# Shaping a minibinder for a DUF3109 family protein

The target is a DUF3109 family protein from the Bacteroidota/Chlorobiota group, and the sequence may cover just one domain.

Target sequence: MAQNYQIDSQLSEVRFICDLDKCKGACCTIYGDTGAPLLEEELELIAKNLDAAKEYLSERSLRYLDKYGFWMKDDLSGYATKCIRNQDCVLVYYEGDVAKCSLEKAYFQGKSDFRKPISCHLFPIRIRDNKIVYEEFHVCKPALELGEQEDLKVYQFLKEPIIRKFGDKFYDEMDSFFEKKLNK

Starting binder, 69 residues: MRPLTEKEQKLKNRLNELLKLFEAGEATEEDALEVEKYEKAKGPHILEGSTRVSEILKILRKKIEEFRQ

This is the structural model for those sequences.
């Protein structure tokens, strides 16, 4: 299964490190009717951990969540988290002016066994027609700048979510392939 | 490449219509917001999708940036 994916060379060419102080978590607050794409199996996993995530949510988010739930089914996207007023994902909370994921916060506090939706964890790496690609996204310009400053390739920055989705063996093979290519 | 689904084909057709509006200088801010809705739903946010749809959205992103300047 993992060996059936093609891998875009951009994964080893694009440098990328999320710079939340500059982007303010914009990927979680972008205009639109839906929030983060969800796999169907993630609905139950999130629901199981929702009470833990609620500890970090504003009263506005809690009222919205209580009234409407956390997910929707969209004709174009399938399952997704809900957004408040077409912007913030319902599961966003703020540390200062930086939007962050409450699911991830609960996970790091040891209160949840669910990290965050896989689509959010892998961002900006995507799968297009069975090819694993980097996709440019306009709000991530600070991440490109910081990645270039630190010389960290996007596939290295996203080692953890790549391992989560594709496994350790897949990552090691990809890493070896890219290191061999660069040395020639 | 896999075949497009019916929903993906409908989206591709609508995105091409929007691209024509931007190219003709007839697009409005409502058109830009519509593109951004699809960008979130079918663009870099969606984990698995079609290259054909994502490529049109990248072009439209550039058109929106030019439009808003």
């Amino acid at each position: 299964m993992a060996q059936n994916y093609q891998i875009d060379s951009q994964l080893s060419e694009v440098r990328f490190i999320c710079d939340l102080d500059k982007c303010k978590g914009a990927c979680c607050t972008i205009y639109g009717d839906t929030g983060a794409p969800l796999l169907e199996e993630e609905l139950e996993l999130i629901a199981k951990n929702l009470d833990a995530a609620k500890e970090y949510l504003s009263e506005r988010s809690l009222r919205y969540l209580d009234k409407y739930g956390f997910w929707m089914k969209d004709d174009l996207s399938g399952y997704a988290t809900k957004c408040i007023r077409n912007q913030d994902c319902v599961l966003v909370y703020y540390e200062g002016d930086v939007a962050k994921c409450s699911l991830e916060k609960a996970y790091f506090q040891g209160k949840s066994d669910f990290r965050k939706p896989i689509s959010c964890h892998l961002f900006p790496i995507r799968i297009r027609d069975n090819k694993i690609v980097y996709e440019e996204f306009h709000v991530c310009k600070p991440a490109l700048e910081l990645g270039e400053q630190e010389d960290l390739k996007v596939y290295q920055f996203l080692k953890e979510p790549i391992i989560r989705k594709f496994g350790d063996k897949f990552y090691d093979e990809m890493d070896s392939f890219f290191e061999k290519k660069l040395n020639k | 490449m896999r075949p497009l689904t019916e929903k993906e084909q409908k989206l591709k057709n609508r995105l091409n219509e929007l691209l024509k509006l931007f190219e003709a200088g007839e697009a409005t801010e409502e058109d830009a917001l519509e593109v951004e809705k699809y960008e979130k739903a079918k663009g870099p946010h969606i984990l698995e999708g079609s290259t054909r749809v994502s490529e049109i959205l990248k072009i439209l992103r550039k058109k929106i940036e030019e439009f808003r300047q």

The target's site includes a strand at I125–R128, a neighboring helix and several loops, which carry the acidic D33, D74, D75 and D129. The binder meets it with helices and a long loop.

Structures and binding effects here are a computational model's plausible estimates, and nothing has been measured. Each round mutates the baseline, the best binder so far.

## Round 1

What does K7N + E48I do? Binder K7, in the first helix, hydrogen-bonds to the backbone of target D75, while loop residue E48 rests against target I127.

Result: The pair is expected to hurt and is dropped. The model cannot place this variant reliably. Asparagine may be too short to reach D75, though either mutation could be responsible.

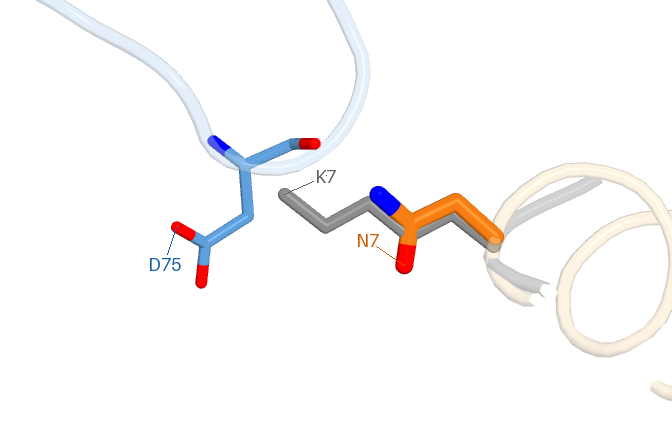
K7N overlaid on the baseline pose near target D75, with the old side chain gray, the new one orange and target residues blue. Throughout, dashed lines are the polar contacts of just the one model drawn; the description keeps to bonds found in a majority of the models.

## Round 2

How does K42D + L47K fare in the long loop? Binder K42 touches target L76 and S77. Binder L47 contacts target L122, and its backbone bonds to I127 and R128.

Result: Predicted binding is much weaker, with no dependable pose, so the baseline stays. Aspartate may be unwelcome near the target's acidic loops, and lysine gives up a nonpolar contact.

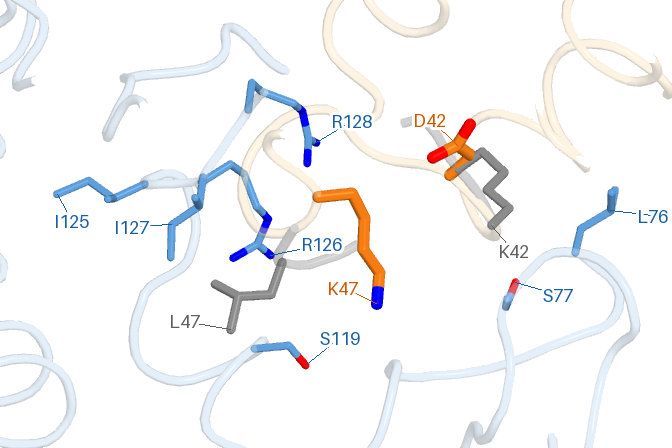
K42D + L47K overlaid on the baseline pose, with target L76, S77 and I125–R128.

## Round 3

What about L47F + R61K? Binder L47 sits against target L122, and R61, in the third helix, hydrogen-bonds to target H138.

Result: This is expected to hurt badly and is discarded. The binder's position becomes uncertain. Phenylalanine is still nonpolar, so shape may matter at 47, but R61K could also explain the loss.

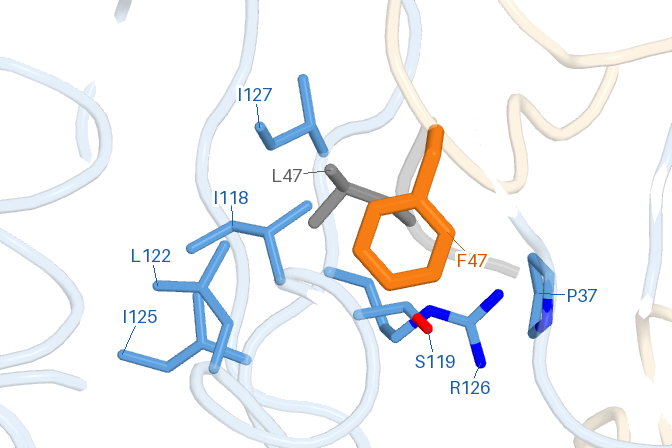
L47F near target I118, S119, L122 and I127.

## Round 4

What follows from Y38F + R61Q? Binder Y38, in the second helix, leans on target L76, while R61 contacts target H138.

Result: The variant is predicted to bind more weakly and is set aside. Its pose is unresolved, leaving it unclear whether the missing hydroxyl or the missing charge matters.

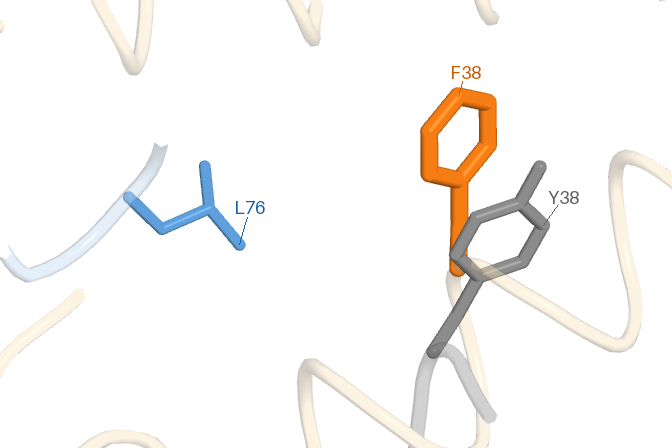
Y38F beside target L76.

## Round 5

How does the loop respond to I46R + E48Q? The backbone of binder I46 bonds to target R128, and E48 touches target I127.

Result: Weaker binding is predicted, and the baseline holds. No reliable complex emerges. Adding a positive charge and removing a negative one near target R128 may be unfavorable.

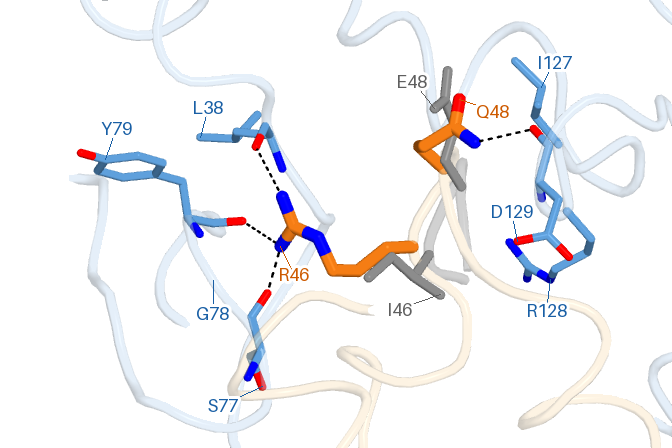
I46R + E48Q with target S77, I127, R128 and D129.

## Round 6

What happens with G43V + P44L + H45Y + T51E? In the binder's loop, G43 and H45 make backbone bonds to target R128 and R126 respectively, and P44 and H45 touch target F137. Binder T51, in the third helix, hydrogen-bonds to target D129.

Result: The set is expected to help and becomes the baseline. Binder V43 keeps its backbone bond, L44 contacts target E135 and F137, and Y45 reaches target C27, P37, F123 and F137. Binder E51 puts a like charge near target D129, but binder R52 gains a salt bridge to that aspartate. The larger ring at 45 plausibly fills a nonpolar patch, although no mutation can be credited alone.

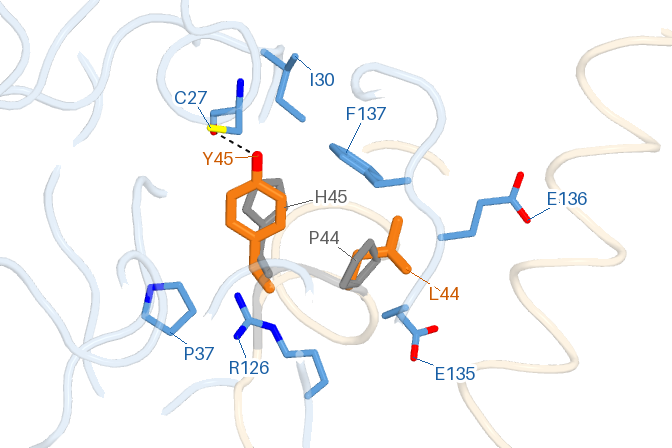
P44L + H45Y among target C27, I30, P37, R126, E135 and F137.

## Round 7

What is the effect of E48I + G49M? Binder E48 contacts target I127, and G49 pairs its backbone with target I127 and D129.

Result: The prediction is for far weaker binding, so neither is kept. The model finds no convincing placement. Such close backbone pairing may leave little room for a side chain at 49, and E48I also removes a charge.

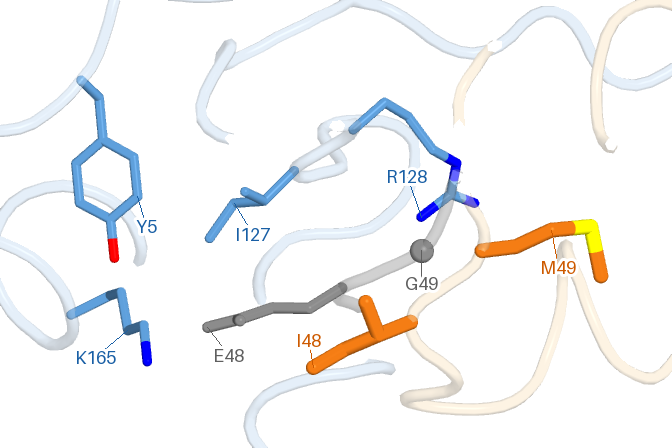
E48I + G49M overlaid on the baseline pose, with target Y5, I127, R128 and K165.

## Round 8

Where does E48V + R61Y lead? Binder E48 lies against target I127, and R61 against target H138.

Result: Both are dropped, as together they are expected to hurt greatly. The pose is again doubtful. Every variant lacking the acid at 48 has lost so far, as has every replacement of R61, but always alongside another mutation.

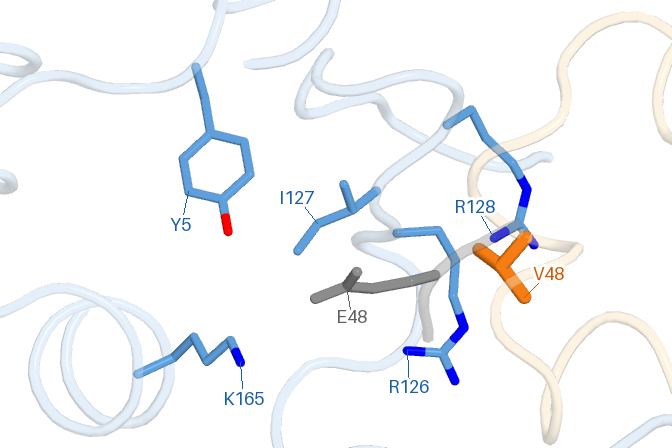
E48V overlaid on the baseline pose, with target Y5, R126–R128 and K165.

## Round 9

What comes of A41K + E48D? Binder A41, in the second helix, only grazes target T34 and P37, while E48 touches target I127.

Result: This design is predicted to bind much more tightly and is the new baseline. Binder K41 forms salt bridges with target D33 and D74, lies against L76 and makes a backbone bond to S77. Binder D48 retains the contact with target I127. Elsewhere, binder K40 gains a backbone bond to target D33 as binder K37 loses its bridge there. A lysine between acidic loops is an appealing explanation, but the shorter acid at 48 may contribute.

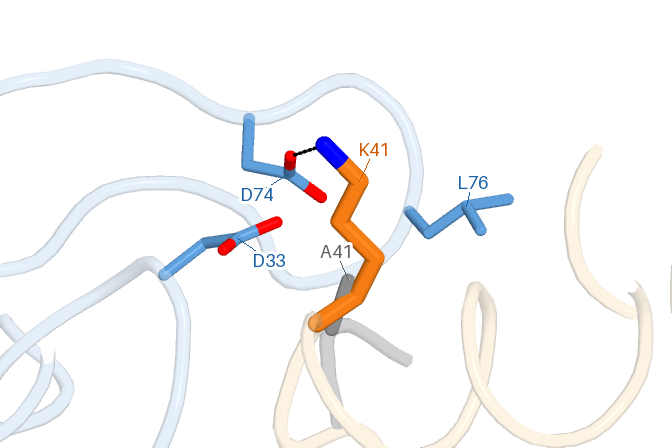
A41K with target D33, D74 and L76, the old binder overlaid on the new pose.

## Round 10

How does M1R + D48Y compare? Binder M1, at the chain's start, touches target D129, and D48 touches target I127.

Result: Much weaker binding is expected, and the baseline stands. Binder R1 still touches target D129, while Y48 contacts target L39 and I127 and hydrogen-bonds to K165. However, binder K40 loses its hold on target Y31 and D33, and binder K41 its bridge to target D74. Accommodating the ring may cost better contacts elsewhere.

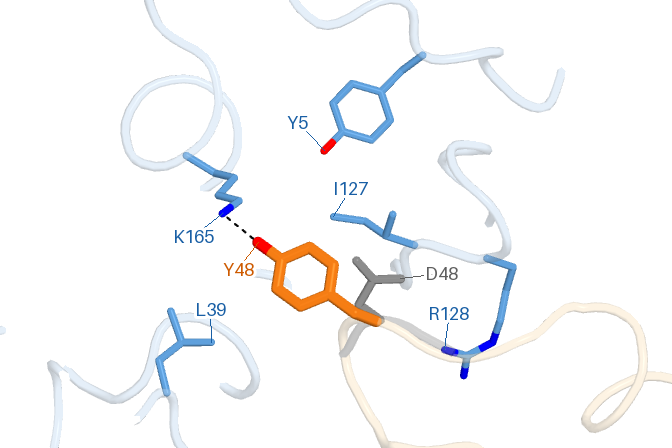
D48Y among target Y5, L39, I127, R128 and K165.

## Round 11

What does M1H + R2L do at the binder's tip? Both original residues touch target D129, and R2 also reaches target N130.

Result: The pair is expected to hurt severely and is not kept. No trustworthy pose is found. Losing a positive charge beside target D129 is one possible cause.

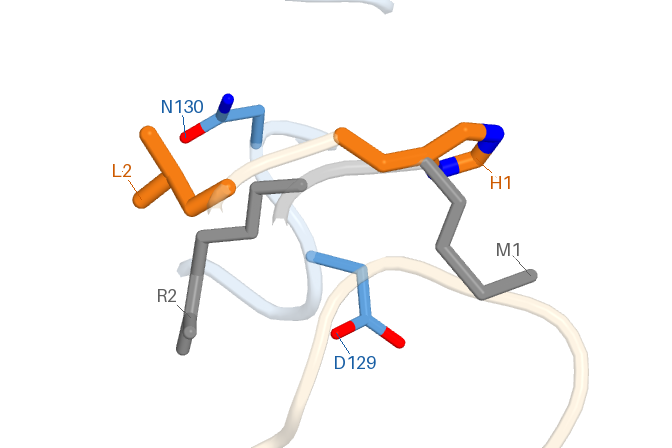
M1H + R2L overlaid on the baseline pose beside target D129 and N130.

## Round 12

What about K41Y + I46A + E51D + R52M? Binder K41 bridges target D33 and D74, and I46 rests on target S77. Binder E51 makes a backbone bond to target D129, with which binder R52 forms a salt bridge.

Result: Predicted binding falls sharply, so the baseline is unchanged. The pose shifts. Binder Y41 keeps only the contact with target L76, A46 leaves target S77, and M52 scarcely reaches target D129, while D51 behaves like E51. The lost salt bridges probably account for part of the decline.

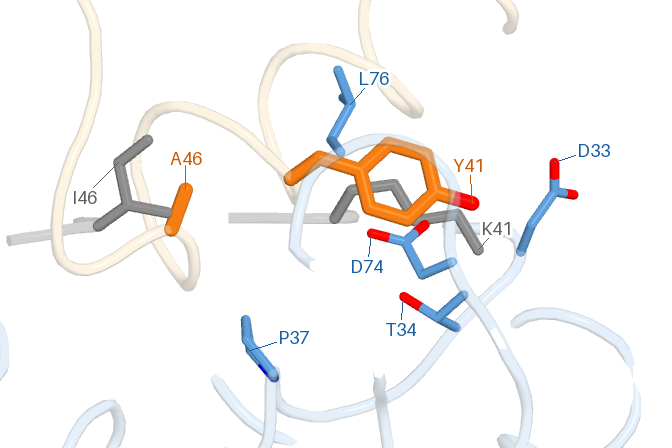
K41Y + I46A with target D33, T34, P37, D74 and L76, the old binder overlaid on the new pose.

## Round 13

How does R2N + K40Y + I46L + L47A turn out? Binder R2 touches target D129 and N130, and K40 contacts target Y31 and D33. Binder I46 and L47 rest on target S77 and S119 respectively, with backbone bonds to the target's strand.

Result: This variant is predicted to bind far more weakly and is discarded. Its placement is too uncertain to assign a cause. Charged, larger and smaller replacements for L47 have now all appeared in losing designs.

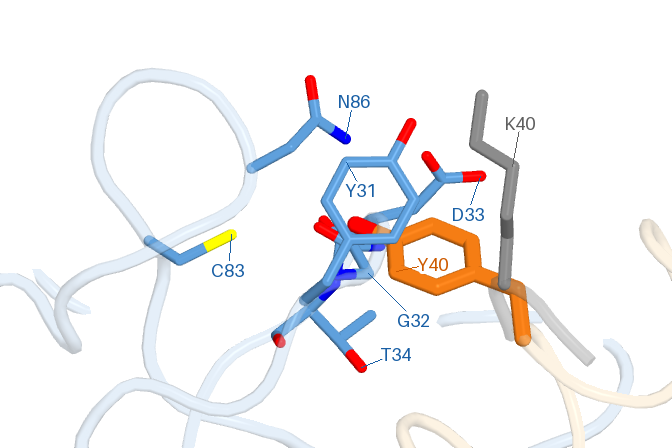
K40Y overlaid on the baseline pose near target Y31–T34, C83 and N86.

## Round 14

What happens with I46V + I64V? Binder I46 touches target S77 and bonds through its backbone to R128. Binder I64, in the third helix, has no consistent target contact.

Result: Tighter binding is predicted, and both mutations enter the baseline. V46 preserves the same contacts, V64 still makes no lasting ones, and binder K41 trades its bridge to target D33 for one to D75. These small differences do not clearly explain the gain.

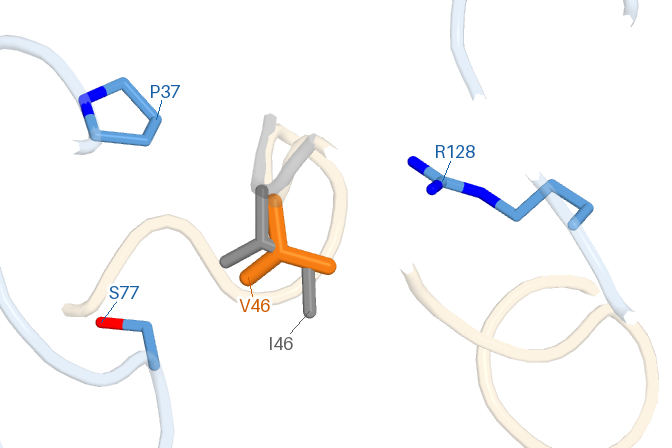
I46V near target P37, S77 and R128.

## Round 15

What is the effect of M1V + L44M? Binder M1 touches target D129, and L44 now makes a backbone bond to target R128.

Result: The mutations are expected to hurt and are dropped. M44 keeps the bond, but V1 hardly reaches target D129. Binder R2 loses target D129 and N130, and binder Y38 loses target L76. New contacts, including a bridge from binder K7 to target D75, apparently fail to compensate.

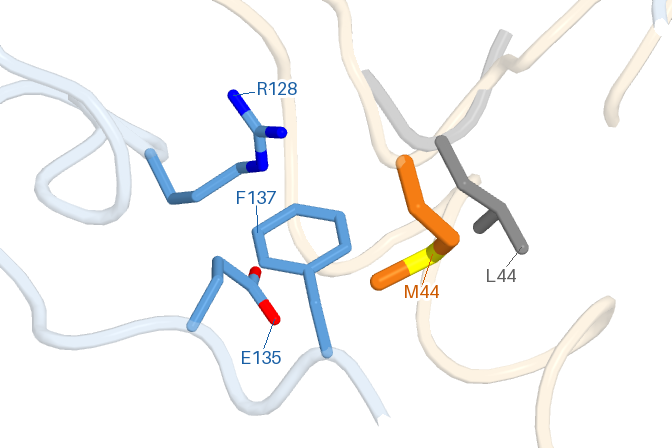
L44M near target R128, E135 and F137.

## Round 16

How does Y45Q + D48R fare? Binder Y45 sits against target I30, F123 and F137, and D48 against target I127.

Result: The variant is predicted to bind much more weakly, leaving the baseline in place. The model settles on no credible pose. Removing the ring and reversing the charge at 48 could each be costly.

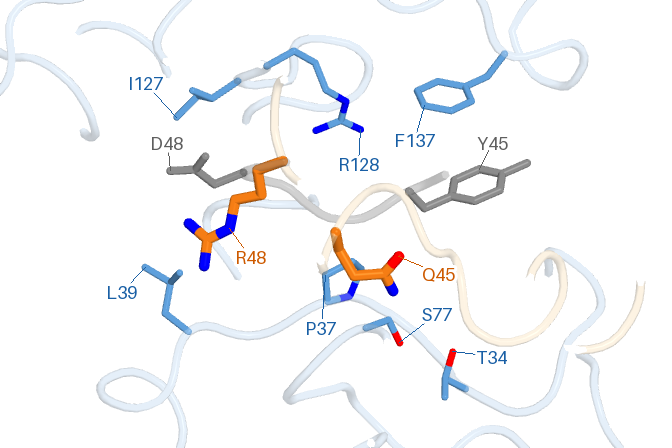
Y45Q + D48R overlaid on the baseline pose, with target P37, L39, I127, R128 and F137.

## What this target wants

The best design comes from round 14 and carries A41K + G43V + P44L + H45Y + I46V + E48D + T51E + I64V. It has a confidently modelled interface and is predicted to bind much more tightly than the starting binder.

Final sequence: MRPLTEKEQKLKNRLNELLKLFEAGEATEEDALEVEKYEKKKVLYVLDGSERVSEILKILRKKVEEFRQ

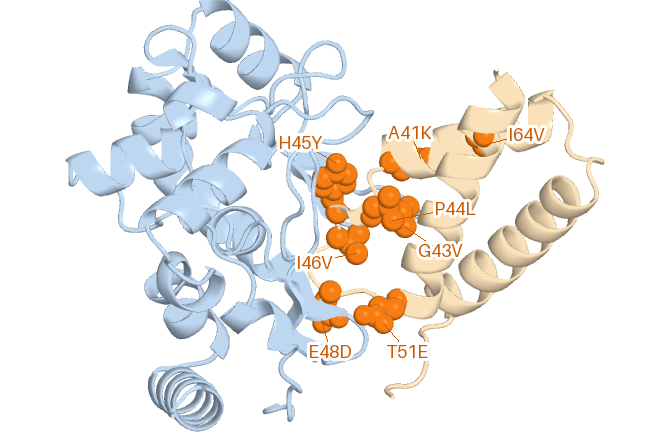
The final complex, with the target pale blue, the binder pale orange and side chains changed from the start as orange spheres.

The predictions favor a binder loop, positions 44–49, whose backbone bonds along target R126–D129. Within it they favor tyrosine at 45 against target I30, F123 and F137, a compact valine at 46, leucine at 47, an acid at 48 and glycine at 49.

Around that loop, they favor positive side chains facing the target's acids: binder K41 toward target D74 and D75, and binder R2 and R52 toward target D129. Binder K40 and K42 hold the target's I30–T34 loop.

They argue against replacing L47 or R61, removing the acid at 48, enlarging G49 or stripping those positive charges. Because every round combines mutations, each preference for a single position remains an inference.